The target was a Panacea domain-containing protein from Bacillaceae.

Target sequence: MDVRRIALYFLWKSQLGGNYYITHLKLQKLVYYAQAWSLALRGRRLFRNELEAWLHGPVSRDLYREYRDYGSNIIEPVLELNFRFDRDDIEILEGVWELYGSYDGKYLETLTHKEDPWIIAWKKGMNSYIDVNDMKNYYGEKMLQGAN

Starting minibinder sequence: MRLREGDRSPVTLAMIAIFRLARINPAIARELLRVARGDDSASRRRLRRLIRRALRRFFRRRDR

Co-folded model of the target and the binder:
């Protein structure tokens, strides 16, 4: 699936208003966590687009081109979707919205900075690809190992 | 606020439970994750039981 369809889902959910408003930064993190949970629970990508480690966390470059002109402004909600999601995909998207939808982008950025997939890619150089195997390993296993 | 468990899939509820339990009880969070990946009837039955325990202890209820 194209990451831009995933973004439209979250912008459609943002009609709820209040803390559910979406900036470009928040949108990037929501789609990142949608991919992360798909890899953790199903072992497969939700979308085919690559993710890169930028200064402010994971980014889809395709999504950046779409929404860069908003800067830090709120992106207007989407009022209806002209396509449908598979039931298995909707379960993931609804879960991501429940977990992250009311947080601002800065908080979500802070979460991604503490997690191995971004850290590993960032150490290779800025804008390096985030390896989906690192995401699968981290969110599917390592994050839940309990402590050190 | 959010709708109750009857409107959400078991997978969605498992995600919420795993997220909340990751720091508090990582053993239960790992078990929920493994059961959510499974597709047999024993895994489904265990998932429902673990979700009910997690939701009762660690998630907000409707206001009282």
């Amino acid at each position: 699936m194209d990451v831009r369809r995933i973004a439209l889902y979250f912008l459609w959910k943002s009609q709820l208003g209040g803390n559910y408003y979406i900036t470009h930064l928040k949108l990037q993190k929501l789609v990142y966590y949608a991919q992360a949970w798909s890899l953790a629970l199903r072992g497969r990508r939700l979308f085919r687009n690559e993710l890169e480690a930028w200064l402010h966390g994971p980014v889809s470059r395709d999504l950046y081109r779409e929404y860069r002109d908003y800067g830090s402004n709120i992106i207007e909600p989407v009022l209806e979707l002209n396509f449908r999601f598979d039931r298995d995909d909707i379960e993931i998207l609804e879960g991501v919205w429940e977990l992250y939808g009311s947080y601002d982008g800065k908080y979500l950025e802070t979460l991604t900075h503490k997690e191995d997939p971004w850290i590993i890619a960032w150490k290779k150089g800025m804008n390096s690809y985030i390896d989906v195997n690192d995401m699968k390993n981290y969110y599917g296993e390592k994050m839940l190992q309990g402590a050190n | 606020m959010r709708l109750r468990e009857g409107d959400r899939s078991p997978v969605t509820l498992a995600m919420i439970a795993i997220f909340r339990l990751a720091r508090i009880n990582p053993a239960i969070a790992r078990e929920l994750l493994r059961v959510a990946r499974g597709d047999d009837s024993a895994s489904r039955r265990r998932l429902r039981r673990l979700i009910r325990r997690a939701l009762r202890r660690f998630f907000r209820r409707r206001d009282r």

All structures and binding effects described here were computed and would need experiments to confirm them.

## Design 1

S9D/M15K was predicted to be severely damaging, and no reliable complex emerged. The binder's Ser9 had hydrogen-bonded to target Glu91, while Met15, in the first helix, had rested against target Trp37, Leu41, Ile92, Gly95, Val96 and Leu99. Burying lysine in that hydrophobic patch and placing aspartate beside a glutamate could both be costly. The starting sequence remained the working design.

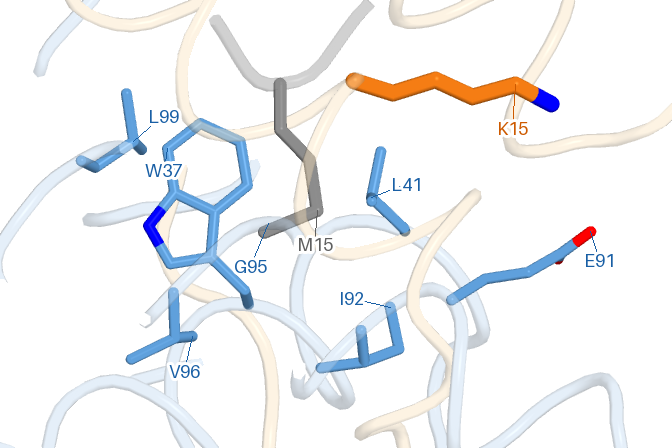
M15K laid onto the earlier pose near target Trp37, Leu41, Ile92 and Leu99, with the old side chain gray, the new one orange and target residues blue. The close-ups each come from a single predicted structure, whose polar contacts are dashed; the description keeps to bonds found in a majority of the models.

## Design 2

R30Q, in the second helix, was predicted to be neutral and was not kept. Glutamine still lay against target Leu144 but lacked arginine's hydrogen bond to its backbone, suggesting that this bond contributed little.

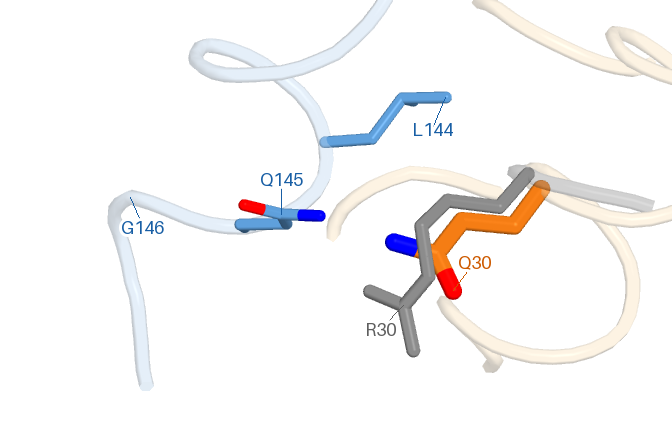
R30Q beside target Leu144, Gln145 and Gly146.

## Design 3

The loop mutation D39R was predicted to strengthen binding and entered the working design. Aspartate had made no consistent target contact, and arginine only grazed target Arg42, so direct contacts explained little. A positive charge may have better suited the nearby acidic target residues Asp88 and Glu91.

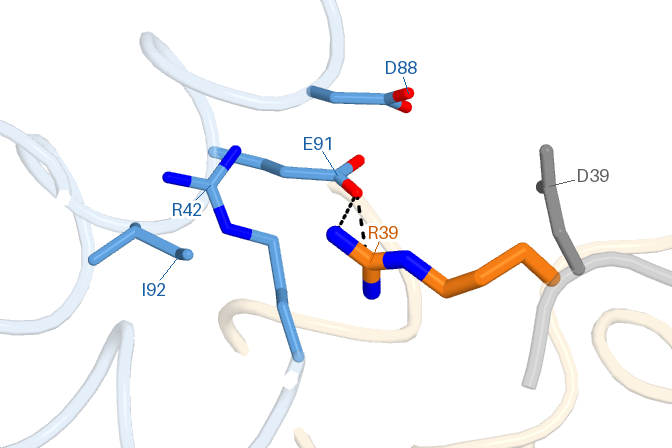
D39R near target Arg42, Asp88, Glu91 and Ile92, with the old binder laid onto the new pose.

## Design 4

R37S was predicted to be deleterious, so arginine stayed. From the second helix, it had hydrogen-bonded to the target backbone at Ala40 and Gly140, leaned on Leu41 and formed a salt bridge with Glu141. Serine managed only a hydrogen bond to the backbone of target Leu41, probably being too short to span the site. The binder's Ser9 also lost its bond to target Glu91.

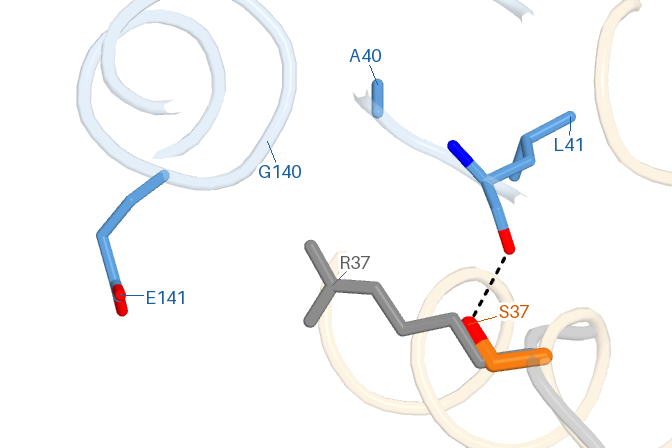
R37S with target Ala40, Leu41, Gly140 and Glu141.

## Design 5

A22R, in the first helix, was predicted to be beneficial and was carried forward. Alanine had scarcely reached target Leu144 and Ala147, whereas arginine settled against target Met143, plausibly benefiting from its long aliphatic stem. The gain came even though the binder's Arg37 lost its salt bridge to target Glu141.

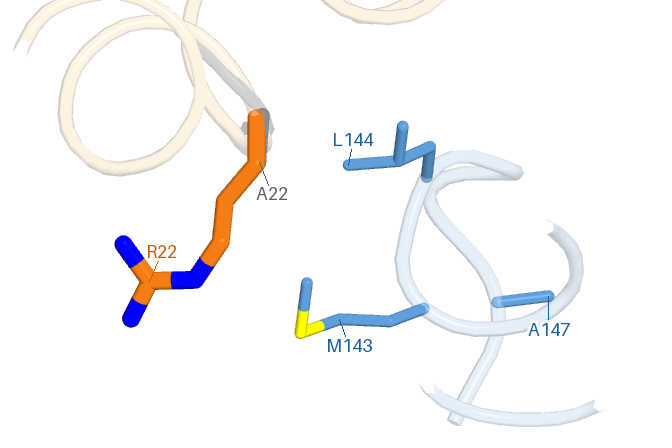
A22R near target Met143, Leu144 and Ala147.

## Design 6

L33F was predicted to weaken binding and was dropped. In the second helix, phenylalanine kept leucine's contacts with target Leu41, Gly140 and Leu144 and added Ala40. Although binder Ile16 gained target Leu99, Ile18 lost target Trp37 and Leu144, and Arg37 lost its bond to target Gly140. In this background, the ring may have unsettled neighboring packing.

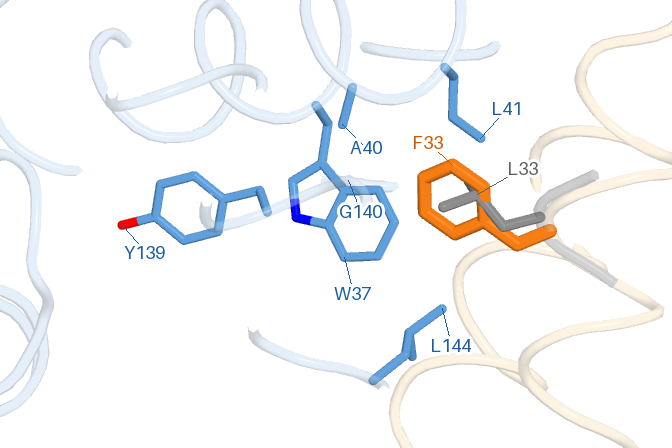
L33F among target Trp37, Ala40, Leu41, Gly140 and Leu144.

## Design 7

Together, R22L/R37N were predicted to be highly deleterious and were rejected. No trustworthy pose remained to compare with binder Arg22's packing on target Met143 or Arg37's bonds to the target backbone. Shortening Arg37 had already been unfavorable, but the two mutations' effects could not be separated.

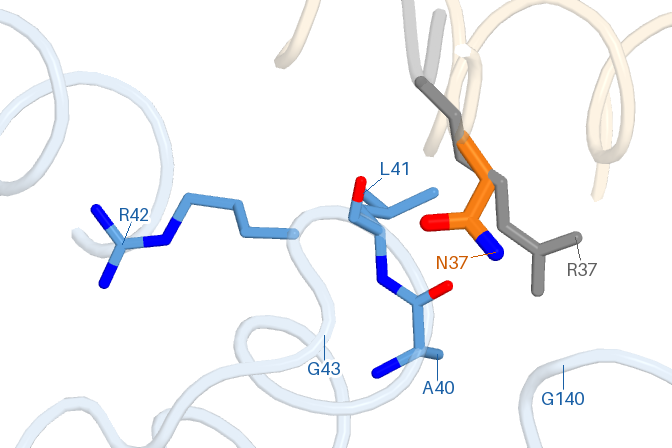
R37N near target Ala40, Leu41, Arg42 and Gly140.

## Design 8

V11W/R39Q was predicted to weaken binding greatly, leaving the working design unchanged. In the first helix, Val11 had touched only target Glu91. Tryptophan spread across target Leu41, Arg42, Asp88, Glu91 and Ile92, with a backbone hydrogen bond to Glu91, while Gln39 merely brushed target Arg42 and Asp88. Binder Met15 gained target Leu99, but Leu33 lost target Leu41. Crowding by the ring, loss of the positive charge, or both could have outweighed the added contacts.

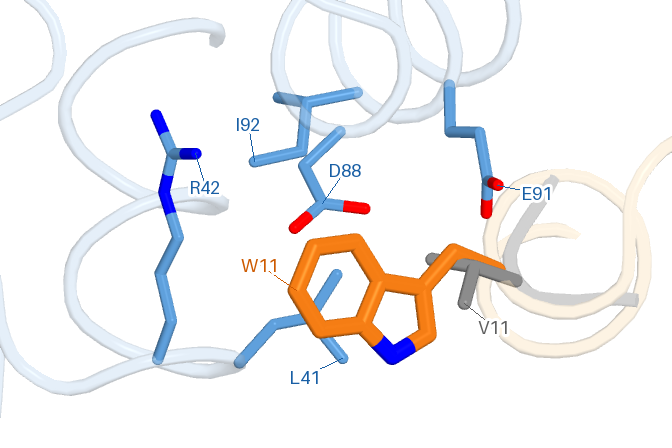
V11W with target Leu41, Arg42, Asp88, Glu91 and Ile92.

## Design 9

A17L/F19V was predicted to be advantageous, and both first-helix mutations joined the working design. Position 17 had no lasting target contact before or after. Phe19 had lain against target Leu99 and Tyr100, whereas valine met Trp37 and Leu99. Binder Met15 gained target Leu99, and Arg22 gained target Leu144 and a hydrogen bond to the Met143 backbone. Binder Arg44 lost both a salt bridge with target Asp88 and a repulsive approach to Arg87. Valine may have let the helix seat better, though leucine could also have helped by stabilizing the binder.

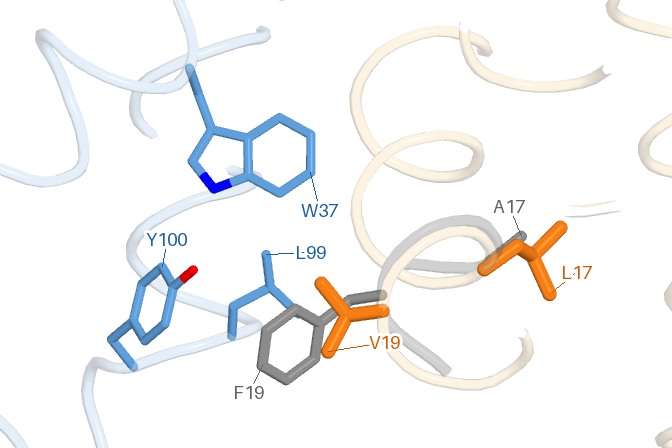
F19V and A17L, shown with target Trp37, Leu99 and Tyr100.

## Design 10

R8H, in the loop before the first helix, was predicted to be tolerated but was not adopted. Simple packing replaced the salt bridge to target Glu98, and binder Ser9 lost its hydrogen bond to target Glu91. Neither polar interaction appeared essential.

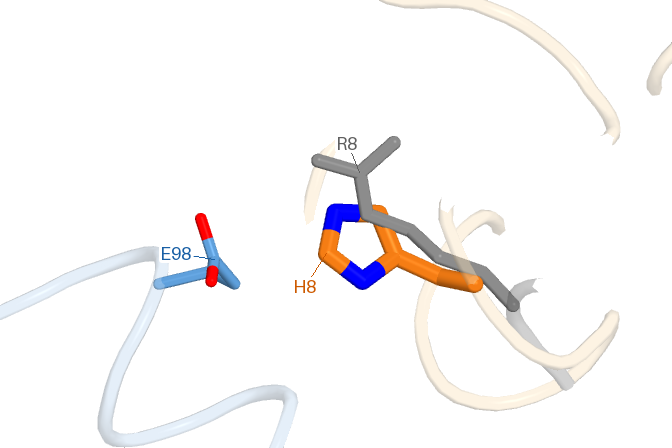
R8H beside target Glu98.

## Design 11

M15S/I18W was predicted to be very damaging and was discarded, having yielded no dependable pose. Binder Met15 had filled the hydrophobic patch around target Val96 and Leu99, and Ile18 had touched target Trp37 and Leu144. Serine might have left a cavity and tryptophan might have clashed, but neither was tested alone.

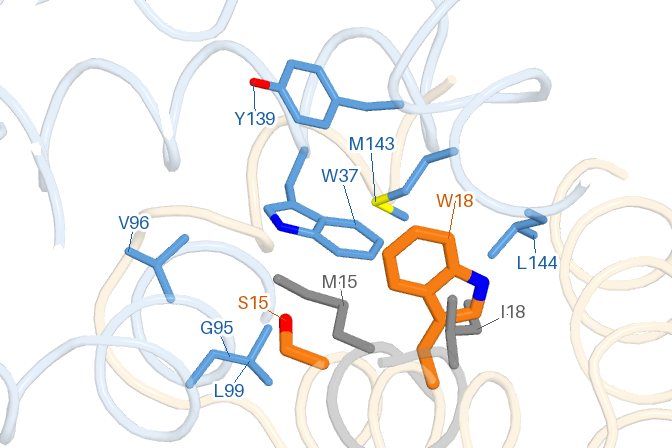
M15S/I18W laid onto the earlier pose near target Trp37, Val96, Leu99, Met143 and Leu144.

## Design 12

The pairing R8H/L33F was predicted to be neutral and was not retained. His8 again touched target Glu98 without a salt bridge, and Phe33 again added target Ala40. Binder Ile18 and Arg22 lost their packing with target Leu144, and Arg30 lost its bond to that residue's backbone. Why phenylalanine was tolerated here, unlike in design 6, was unclear from the contacts.

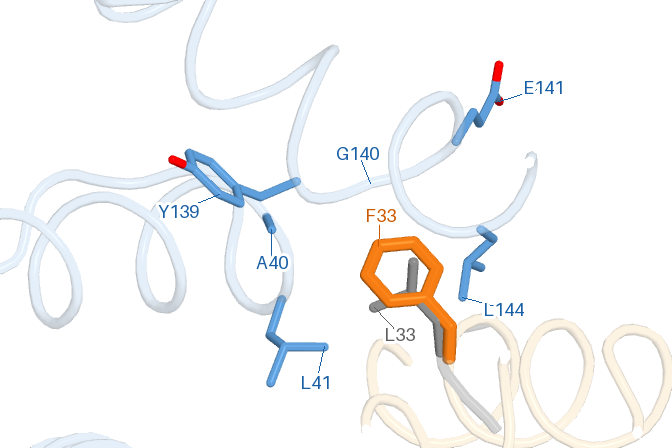
L33F with target Ala40, Leu41, Gly140 and Leu144.

## Design 13

On its own, V11N was predicted to be strongly deleterious, so valine stayed. Asparagine remained against target Glu91 and added a hydrogen bond to it. However, binder Met15 lost target Ile92, and Arg39 lost a salt bridge that it made with target Asp88 in the working design. Together with design 8, this suggested a need for a compact nonpolar side chain. Asparagine is also relatively poor at supporting a helix.

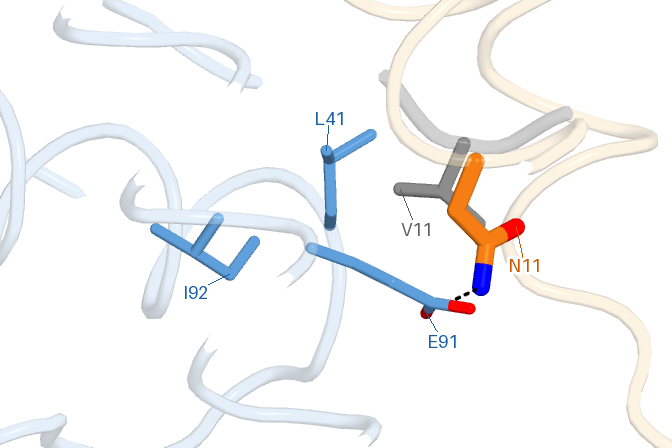
V11N near target Leu41, Glu91 and Ile92.

## Design 14

R37A was predicted to weaken binding and was set aside. Alanine could not hydrogen-bond to the backbone of target Ala40 or Gly140 and hardly reached Leu41, again suggesting that arginine's length and polar tip mattered. Binder Thr12 gained target Gly95, but Ser9 lost its bond to target Glu91 and Arg22 lost target Leu144.

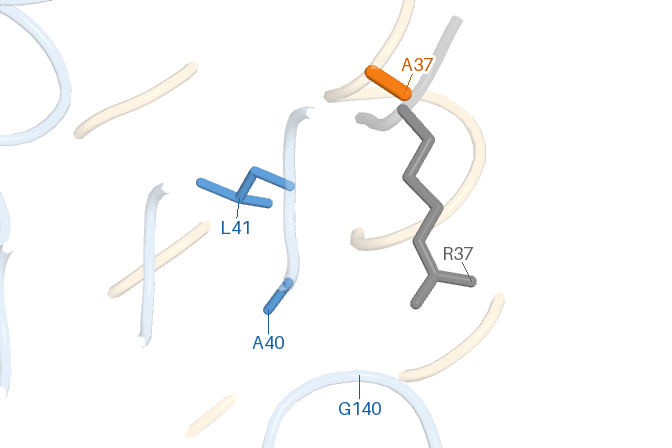
R37A with target Ala40, Leu41 and Gly140.

## Design 15

In the first helix, T12H was predicted to be damaging and was not kept. Threonine had hydrogen-bonded to the backbone of target Glu91 and rested on Glu94. Histidine touched target Glu94 and Gly95 and bonded to Glu98 instead, while binder Met15 lost target Ile92. The smaller threonine may have held the helix closer to the target.

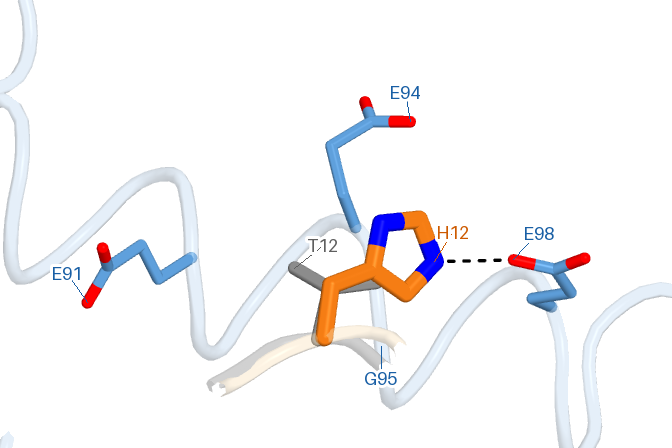
T12H with target Glu91, Glu94, Gly95 and Glu98.

## Design 16

Applied to the updated working design, R37S was again predicted to be deleterious and was rejected. A bond to the backbone of target Leu41 replaced those to Ala40 and Gly140, and binder Ile18, Arg22 and Arg30 each lost an interaction with target Leu144. Binder Thr12 gained target Gly95 and Arg44 paired with target Asp88, though close to the like-charged Arg87. These additions apparently did not compensate.

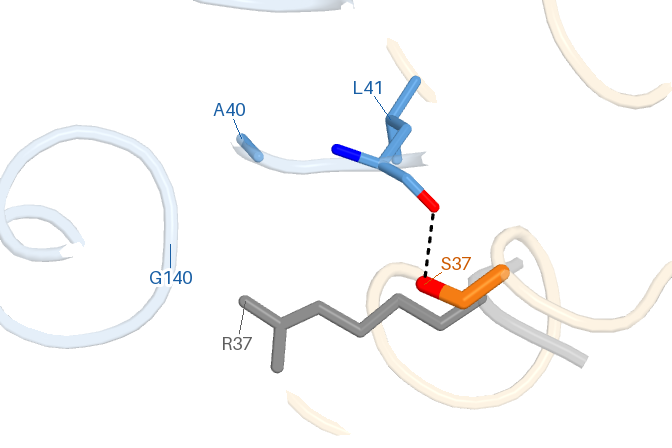
R37S beside target Ala40, Leu41 and Gly140.

## Design 17

R2N/R37S was predicted to weaken binding, and neither mutation was carried forward. Position 2, in the binder's N-terminal loop, made no persistent target contact either way. Ser37 only skimmed target Ala40 and Leu41, and binder Arg22 lost target Leu144, although Arg44 gained a salt bridge to target Asp88. Given the single mutations, losing Arg37 was the likelier cause.

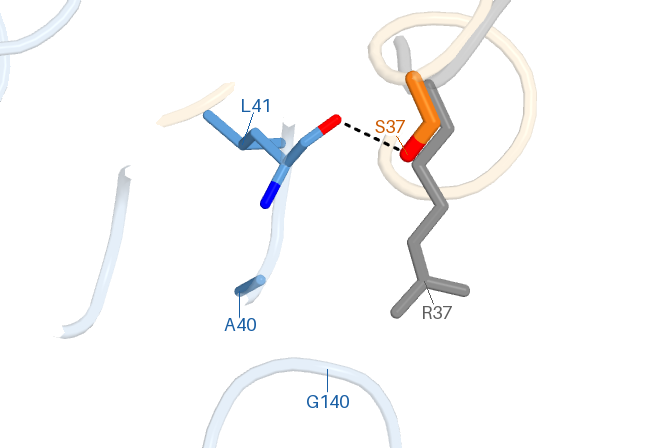
R37S in the double mutant, near target Ala40, Leu41 and Gly140.

## Design 18

L33V was predicted to be tolerated, without displacing the working design. Valine lost target Gly140 but kept Leu41 and Leu144, which may have been enough. The binder also gave up the polar links from Ser9, Arg37 and Arg39 to target Glu91, Gly140 and Asp88, respectively, at no apparent cost.

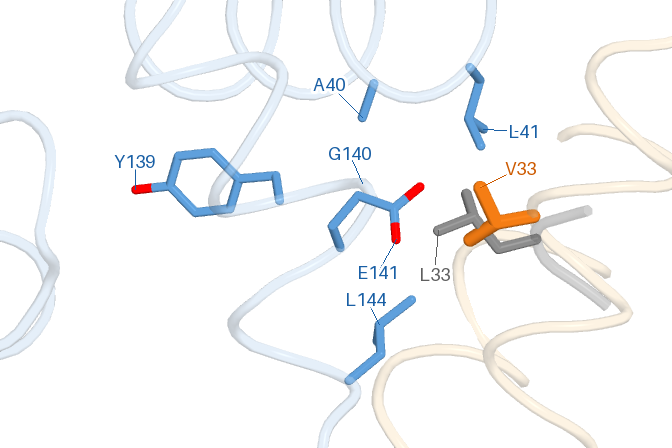
L33V among target Ala40, Leu41, Gly140 and Leu144.

## Final design

The best design came from design 9 and carried A17L/F19V/A22R/D39R. It was predicted to bind far more strongly than the starting minibinder, with a confidently modelled interface.

Final sequence: MRLREGDRSPVTLAMILIVRLRRINPAIARELLRVARGRDSASRRRLRRLIRRALRRFFRRRDR

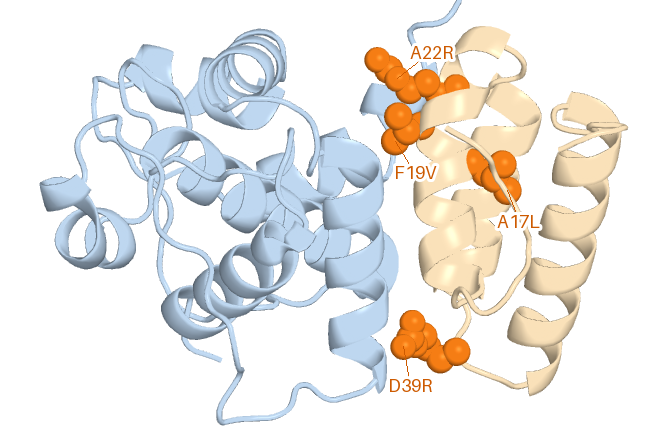
The final complex, with the target pale blue, the binder pale orange and side chains that differ from the start as orange spheres.

## What the target wanted

The predictions favored a hydrophobic center, with binder Met15, Ile18, Val19 and Leu33 covering target Trp37, Leu41, Ile92, Val96, Leu99 and Leu144. Position 33 accepted leucine or valine, while phenylalanine gave mixed results. Beside target Glu91, the models preferred compact residues on the binder: nonpolar Val11, and Thr12 with its hydrogen bond to the target backbone.

Around this center, the predictions favored arginine at binder position 37 to reach the backbone of target Ala40 and Gly140, at 22 to lie along target Met143 and Leu144, and at 39 to face target Asp88. Binder Arg8 and Arg30 appeared replaceable.

The changes to avoid, by these predictions, were shortening Arg37, putting asparagine at 11 and putting histidine at 12. Polar replacements for Met15 and tryptophan at 11 or 18 also looked risky, although they were tested only alongside other mutations.